A helical phenylalanine, flanked by lysines and a tyrosine, marks the binding site on the target, the catalytic chain of chloroplastic ferredoxin-thioredoxin reductase from Pentapetalae. A 63-residue minibinder meets this site with two helices.

Target sequence: MNWSCSTATTCGISSSSSCFSCPPKTPSFRSVIRASKVEPSDKSVEIMRKFSEQYARKSGTYFCVDKGVTSVVIKGLADHKDSLGAPLCPCRHYDDKAAEAGQGFWNCPCVPMRERKECHCMLFLTPDNDFAGKDQTISLEEIRETTANM

Starting binder sequence: QSERERRDERINREMRREKAEMMREAIERIERTRAEGASREEVELAMRIALNWYRIFEELIAQ

The binder's first helix runs along the target's Lys43, Lys50 and Lys58, while its second touches that phenylalanine, Phe51, and the target loops around Gly85 and Pro109. Each design mutates the incumbent, the best binder so far. All structures and outcomes are computed from models of the interface, not measured.

## Design 1: Arg48Ala/Arg55Trp

With Arg48Ala/Arg55Trp, the binder is predicted to hold the target less firmly. Originally, on the second helix, Arg48 grazes target Gly102 and Arg55 lies near the like-charged target Arg114. The mutant cannot be placed reliably, so contacts do not explain the loss.

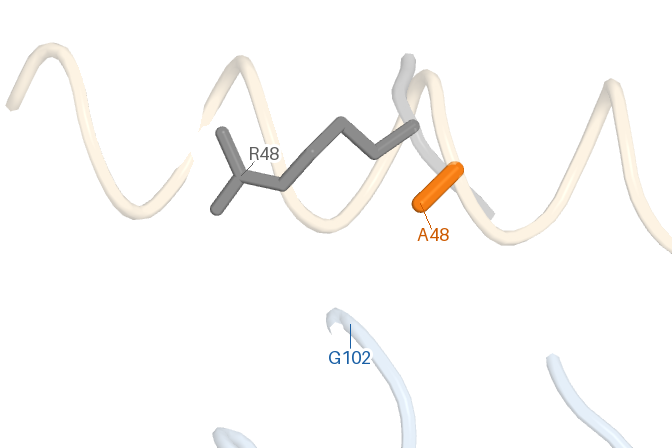
Arg48Ala beside target Gly102, with the old side chain gray, the new one orange and the target blue. Dashes in these pictures mark polar contacts in a single prediction; the discussion ignores those that don't recur across predictions.

## Design 2: Leu60Ile

Carrying Leu60Ile, the design is predicted to bind more strongly, and it becomes the incumbent. Leucine, late in the second helix, rests against target Phe51 and Tyr55. Isoleucine keeps both and adds target Pro109, suggesting that its branching fits this hydrophobic patch better.

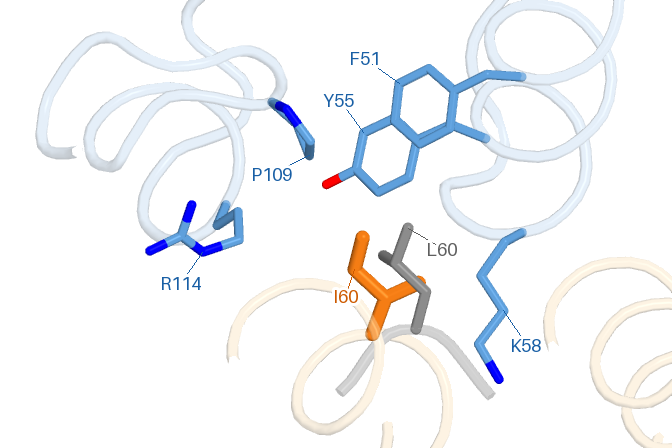
Leu60Ile among target Phe51, Tyr55 and Pro109.

## Design 3: Glu18Ile

The Glu18Ile variant, set against the incumbent, is a far stronger predicted binder and is carried forward. This first-helix position trades a salt bridge with target Lys50 for packing against Lys50 and Phe51, while binder Glu21 takes over the bridge. The gain plausibly comes from covering the aromatic ring while the lysine stays paired.

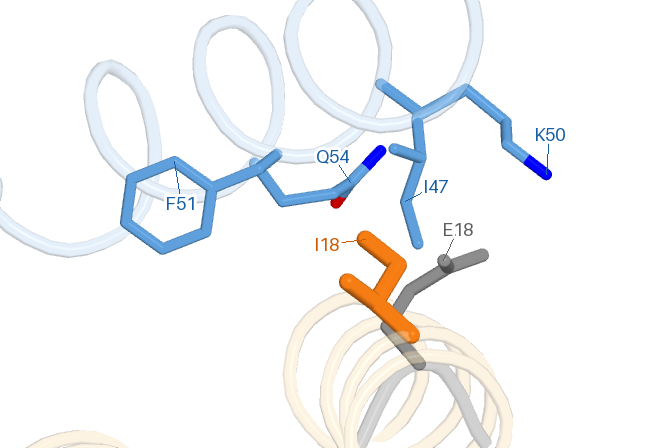
Glu18Ile with target Ile47, Lys50, Phe51 and Gln54.

## Design 4: Ile61Glu

When Ile61Glu is introduced, modelled binding holds steady, and the incumbent stays. Either side chain only brushes target Lys58 from the end of the second helix, and the added charge forms no salt bridge.

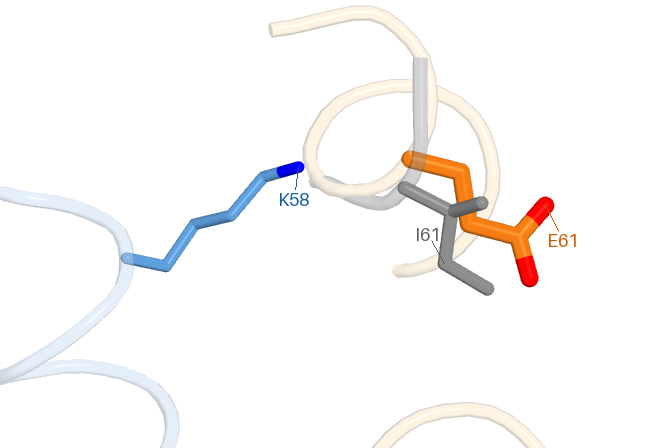
Ile61Glu near target Lys58.

## Design 5: Ile56Lys

Ile56Lys seems to hurt predicted binding and is dropped. Isoleucine, on the second helix, lies against target Pro109 and Arg114. Lysine retains these contacts and hydrogen-bonds to the target backbone at Gly104, Asn107 and Pro109, but the cost of a positive charge beside Arg114 may outweigh those bonds.

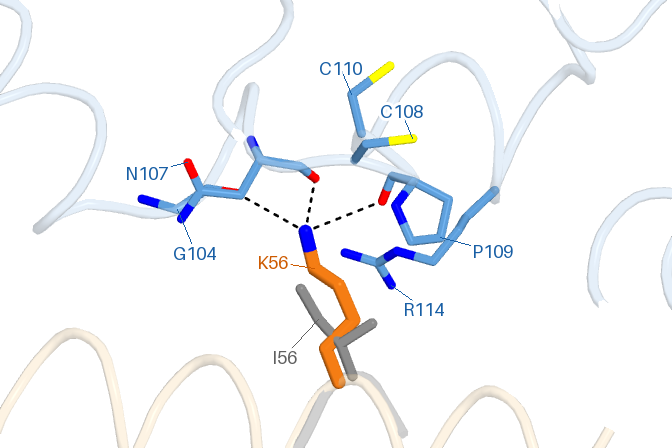
Ile56Lys with target Gly104, Asn107, Pro109 and Arg114.

## Design 6: Leu45Arg/Ile56Leu

Following Leu45Arg/Ile56Leu, the design is expected to bind about as tightly as the incumbent, which is retained. Binder Arg45 keeps the contact with target Ala98 and reaches Gly102. Binder Leu56 preserves the packing against target Pro109 and Arg114, consistent with a conservative exchange.

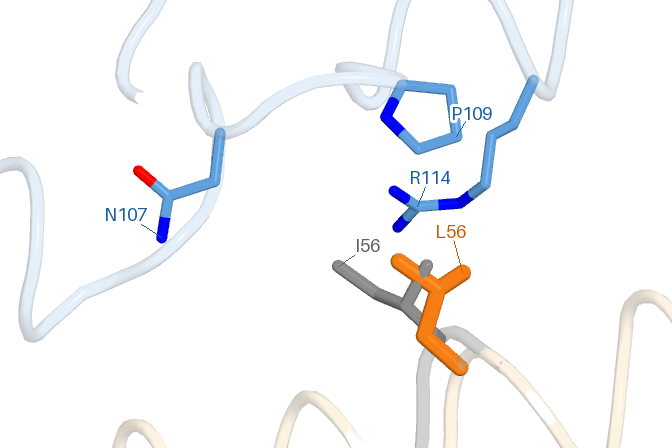
Ile56Leu with target Asn107, Pro109 and Arg114.

## Design 7: Ile49Phe/Gln63Asp

With Ile49Phe/Gln63Asp, the modelled binder holds the target far less firmly, and neither mutation is kept. Binder Ile49 sits against target Ala86 and Ala101, whereas phenylalanine spreads across Leu84, Gly85, Ala101 and Gly102, and binder Leu45 loses target Ala98. The binder's last residue only skims target Lys58 either way. Crowding by the ring is plausible, though not isolated.

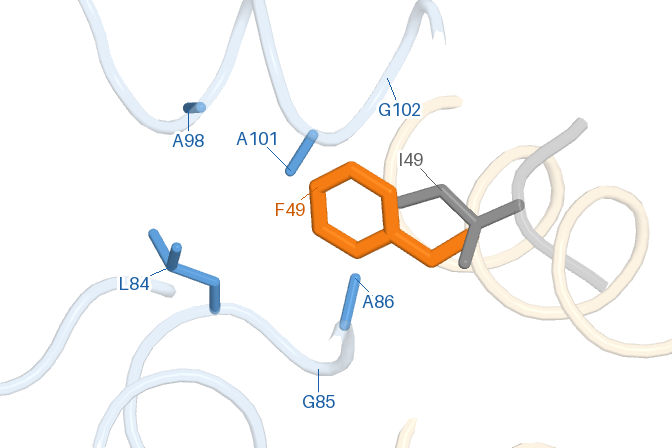
Ile49Phe among target Leu84, Gly85, Ala86, Ala101 and Gly102.

## Design 8: Ile56Tyr

Carrying Ile56Tyr, the design is predicted to be a far weaker binder and is set aside. Tyrosine still touches target Arg114 and hydrogen-bonds to the Gly104 backbone, but gives up Pro109. As with lysine, a new hydrogen bond appears a poor substitute for a compact aliphatic fit.

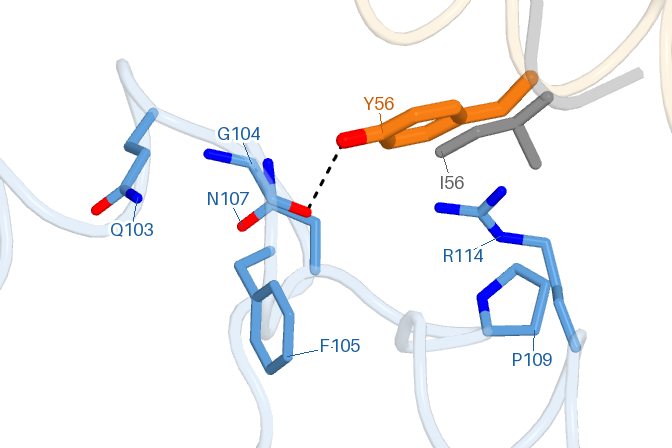
Ile56Tyr with target Gly104, Pro109 and Arg114.

## Design 9: Ile61His

The Ile61His variant is a weaker computed binder than the incumbent and is not adopted. Histidine, like isoleucine, scarcely reaches target Lys58. Binder Glu21 loses its salt bridge and binder Ile60 its backbone hydrogen bond, but both also vanish with the neutral Ile61Glu, leaving the decline unexplained.

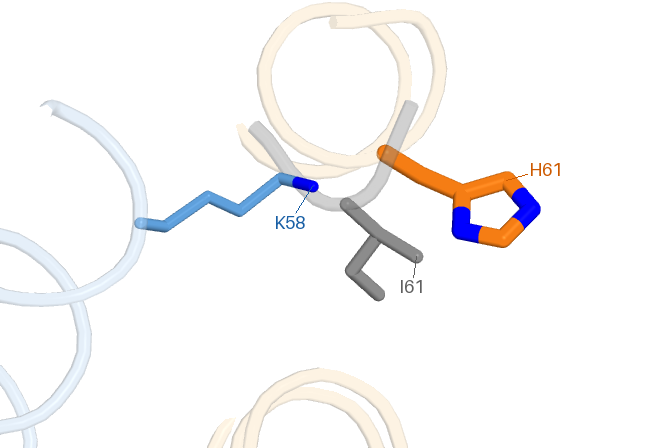
Ile61His near target Lys58.

## Design 10: Ile60Tyr

When Ile60Tyr is introduced, predicted binding declines sharply, so isoleucine stays. Packing against target Phe51, Tyr55, Lys58 and Pro109 gives way to contact with Arg114 alone, and binder Glu59 loses its salt bridge to that arginine. The ring is probably too large for the patch.

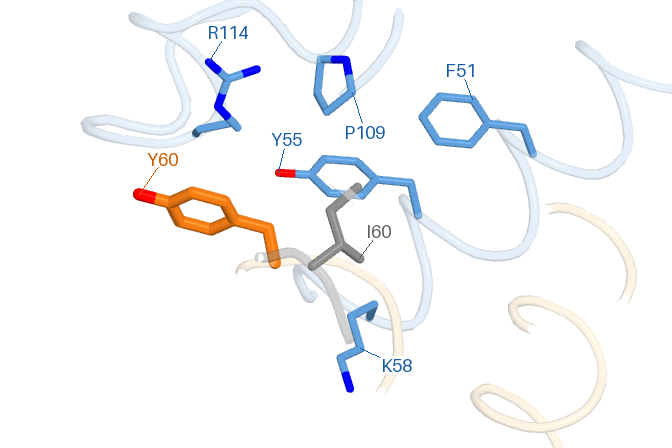
Ile60Tyr with target Phe51, Tyr55, Pro109 and Arg114.

## Design 11: Ile60Asp/Ile61Gln

Ile60Asp/Ile61Gln seems to hurt modelled binding severely and is discarded. Binder Asp60 keeps only target Lys58, leaving Phe51, Tyr55 and Pro109, while binder position 61 goes from marginal contact to none that persists. A short, charged side chain likely suits the hydrophobic patch poorly, although either mutation may contribute.

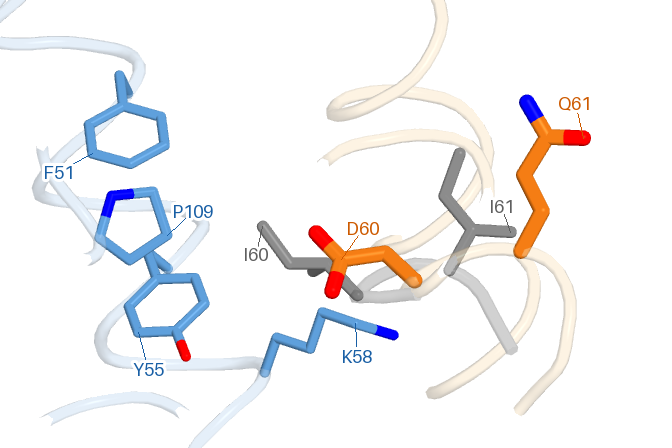
Ile60Asp/Ile61Gln with target Phe51, Tyr55, Lys58 and Pro109.

## Design 12: Glu21Leu/Ile60Ser

Following Glu21Leu/Ile60Ser, the design is expected to bind far less tightly, and the incumbent stands. Binder Leu21 loses the glutamate's contact with target Ile47 and its salt bridge to Lys50. Serine hardly reaches the patch that binder Ile60 fills. Both losses could matter.

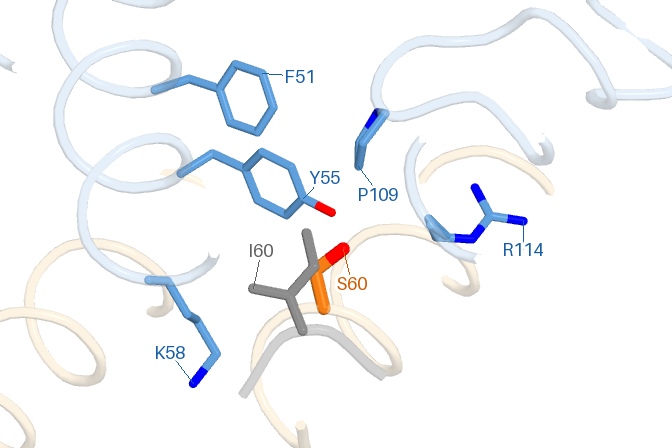
Ile60Ser with target Phe51, Tyr55, Lys58 and Pro109.

## Design 13: Asp8Arg/Trp53Ile

With Asp8Arg/Trp53Ile, the binder is predicted to hold the target more firmly and becomes the incumbent. Binder Trp53 hydrogen-bonds to the target's Gly85 backbone and lies against Ala86 and Pro87, whereas isoleucine merely grazes Gly85. Binder position 8, previously without lasting contact, now puts a like charge near target Lys58. Neither change explains the gain directly. Repacking may help, as binder Met22 now reaches target Pro87, but neither mutation can be credited alone.

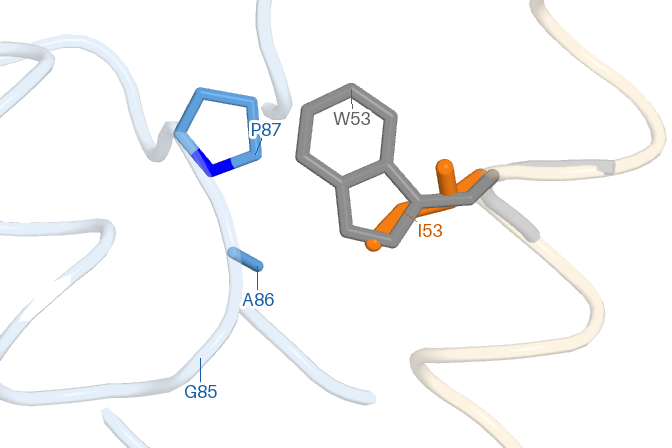
Trp53Ile beside target Gly85, Ala86 and Pro87.

## Design 14: Val43Ile/Leu45Arg

The Val43Ile/Leu45Arg variant, set against the incumbent, is an equivalent predicted binder and is not kept. Binder position 43 makes no lasting contact either way. Binder Arg45 again adds target Gly102 to Ala98, perhaps offset by binder Arg29 losing target Asp82 and Leu84.

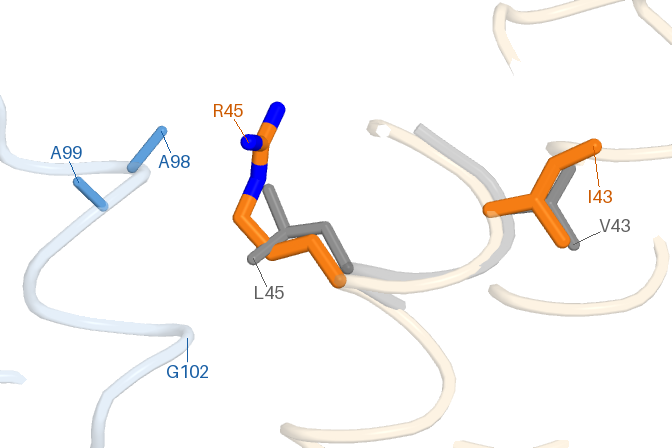
Val43Ile/Leu45Arg with target Ala98, Ala99 and Gly102.

## Design 15: Glu25Asp

When Glu25Asp is introduced, computed binding is about the same, and glutamate stays. Both acids form salt bridges from the first helix to target Lys43 and Lys81, whose flexibility probably accommodates the shorter side chain.

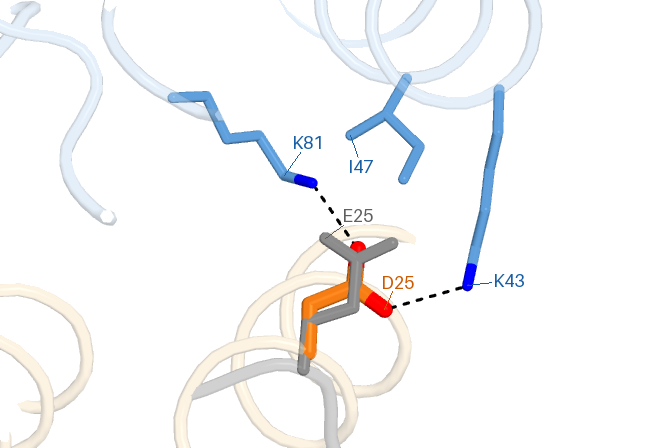
Glu25Asp with target Lys43, Ile47 and Lys81.

## Design 16: Ile18Met/Ile60Trp

Ile18Met/Ile60Trp appears to weaken predicted binding greatly and is dropped. Binder Met18 adds target Gln54 to Lys50 and Phe51, while binder Trp60 keeps target Phe51 and Tyr55 but loses Pro109. Binder Met15 also separates from target Phe51, Gln54 and Tyr55, suggesting that one or both replacements disturb neighbouring packing.

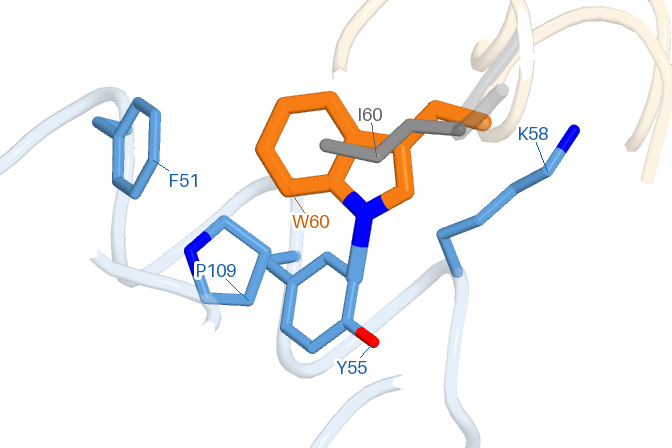
Ile60Trp with target Phe51, Tyr55, Lys58 and Pro109.

## Design 17: Phe57Ser

Following Phe57Ser, the design is expected to bind about as tightly as the incumbent, which remains. Serine loses the second-helix ring's contact with target Phe51. That contact may be dispensable because binder Ile18 and Ile60 also cover this residue.

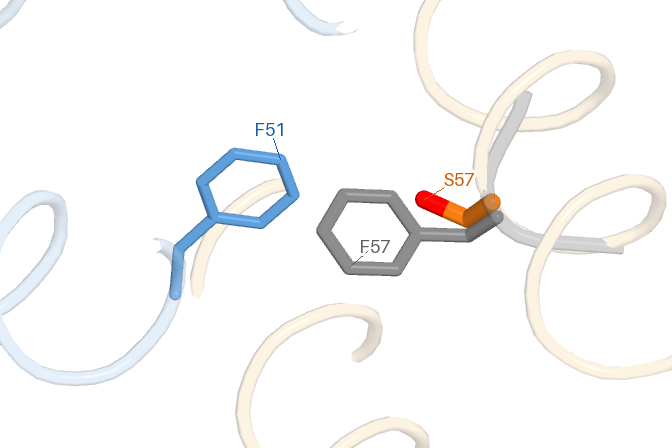
Phe57Ser beside target Phe51.

## Design 18: Arg8Tyr

With Arg8Tyr, the modelled binder holds the target about as firmly, and arginine is retained. Tyrosine removes the like charge near target Lys58 but makes only glancing contact, suggesting that this early first-helix position contributes little.

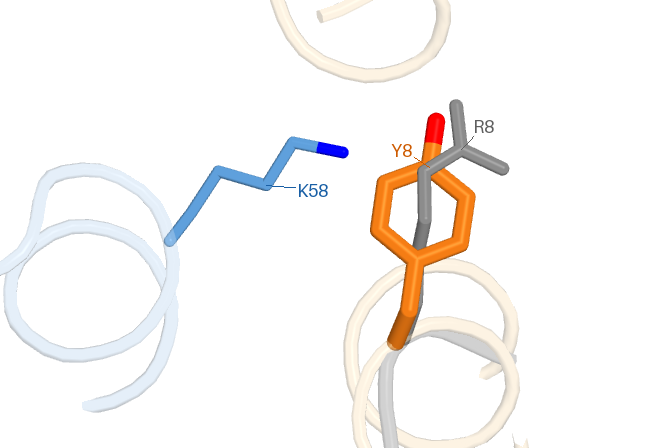
Arg8Tyr near target Lys58.

## The best design and the target's preferences

The best design carries Asp8Arg/Glu18Ile/Trp53Ile/Leu60Ile. Its interface is confidently modelled, and its predicted binding is far better than that of the starting binder.

Final binder sequence: QSERERRRERINREMRRIKAEMMREAIERIERTRAEGASREEVELAMRIALNIYRIFEEIIAQ

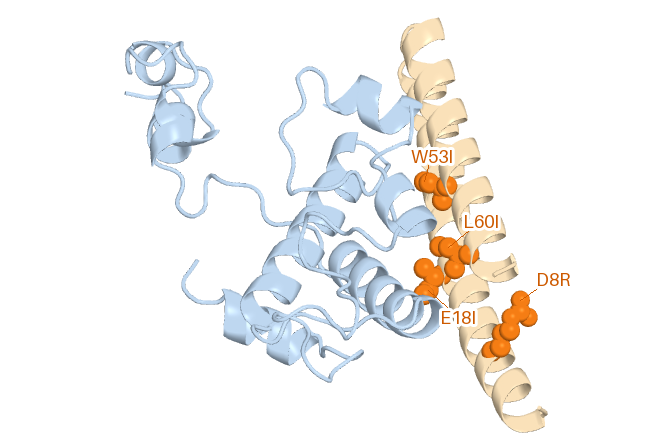
The final complex, with the target pale blue, the binder pale orange and side chains that differ from the start as orange spheres.

The predictions favor compact aliphatic side chains around target Phe51 and Pro109: isoleucine at binder positions 18 and 60, and isoleucine or probably leucine at 56. They also support keeping Ile49, and Ile53 alongside Arg8, though the evidence for Ile49 and Ile53 comes only from paired mutations. Around this core, binder acids at 21, 25 and 59 pair with the target's lysines and Arg114, and either acid serves at 25. Binder positions 8, 43, 45 and 57 tolerate the alternatives tried, while 61 accepts glutamate but not histidine.

The predictions disfavor tyrosine at binder positions 56 and 60 and lysine at 56, even where hydrogen bonds are gained. Paired mutations add caution against phenylalanine at 49 and against small polar, acidic or very bulky residues at 60.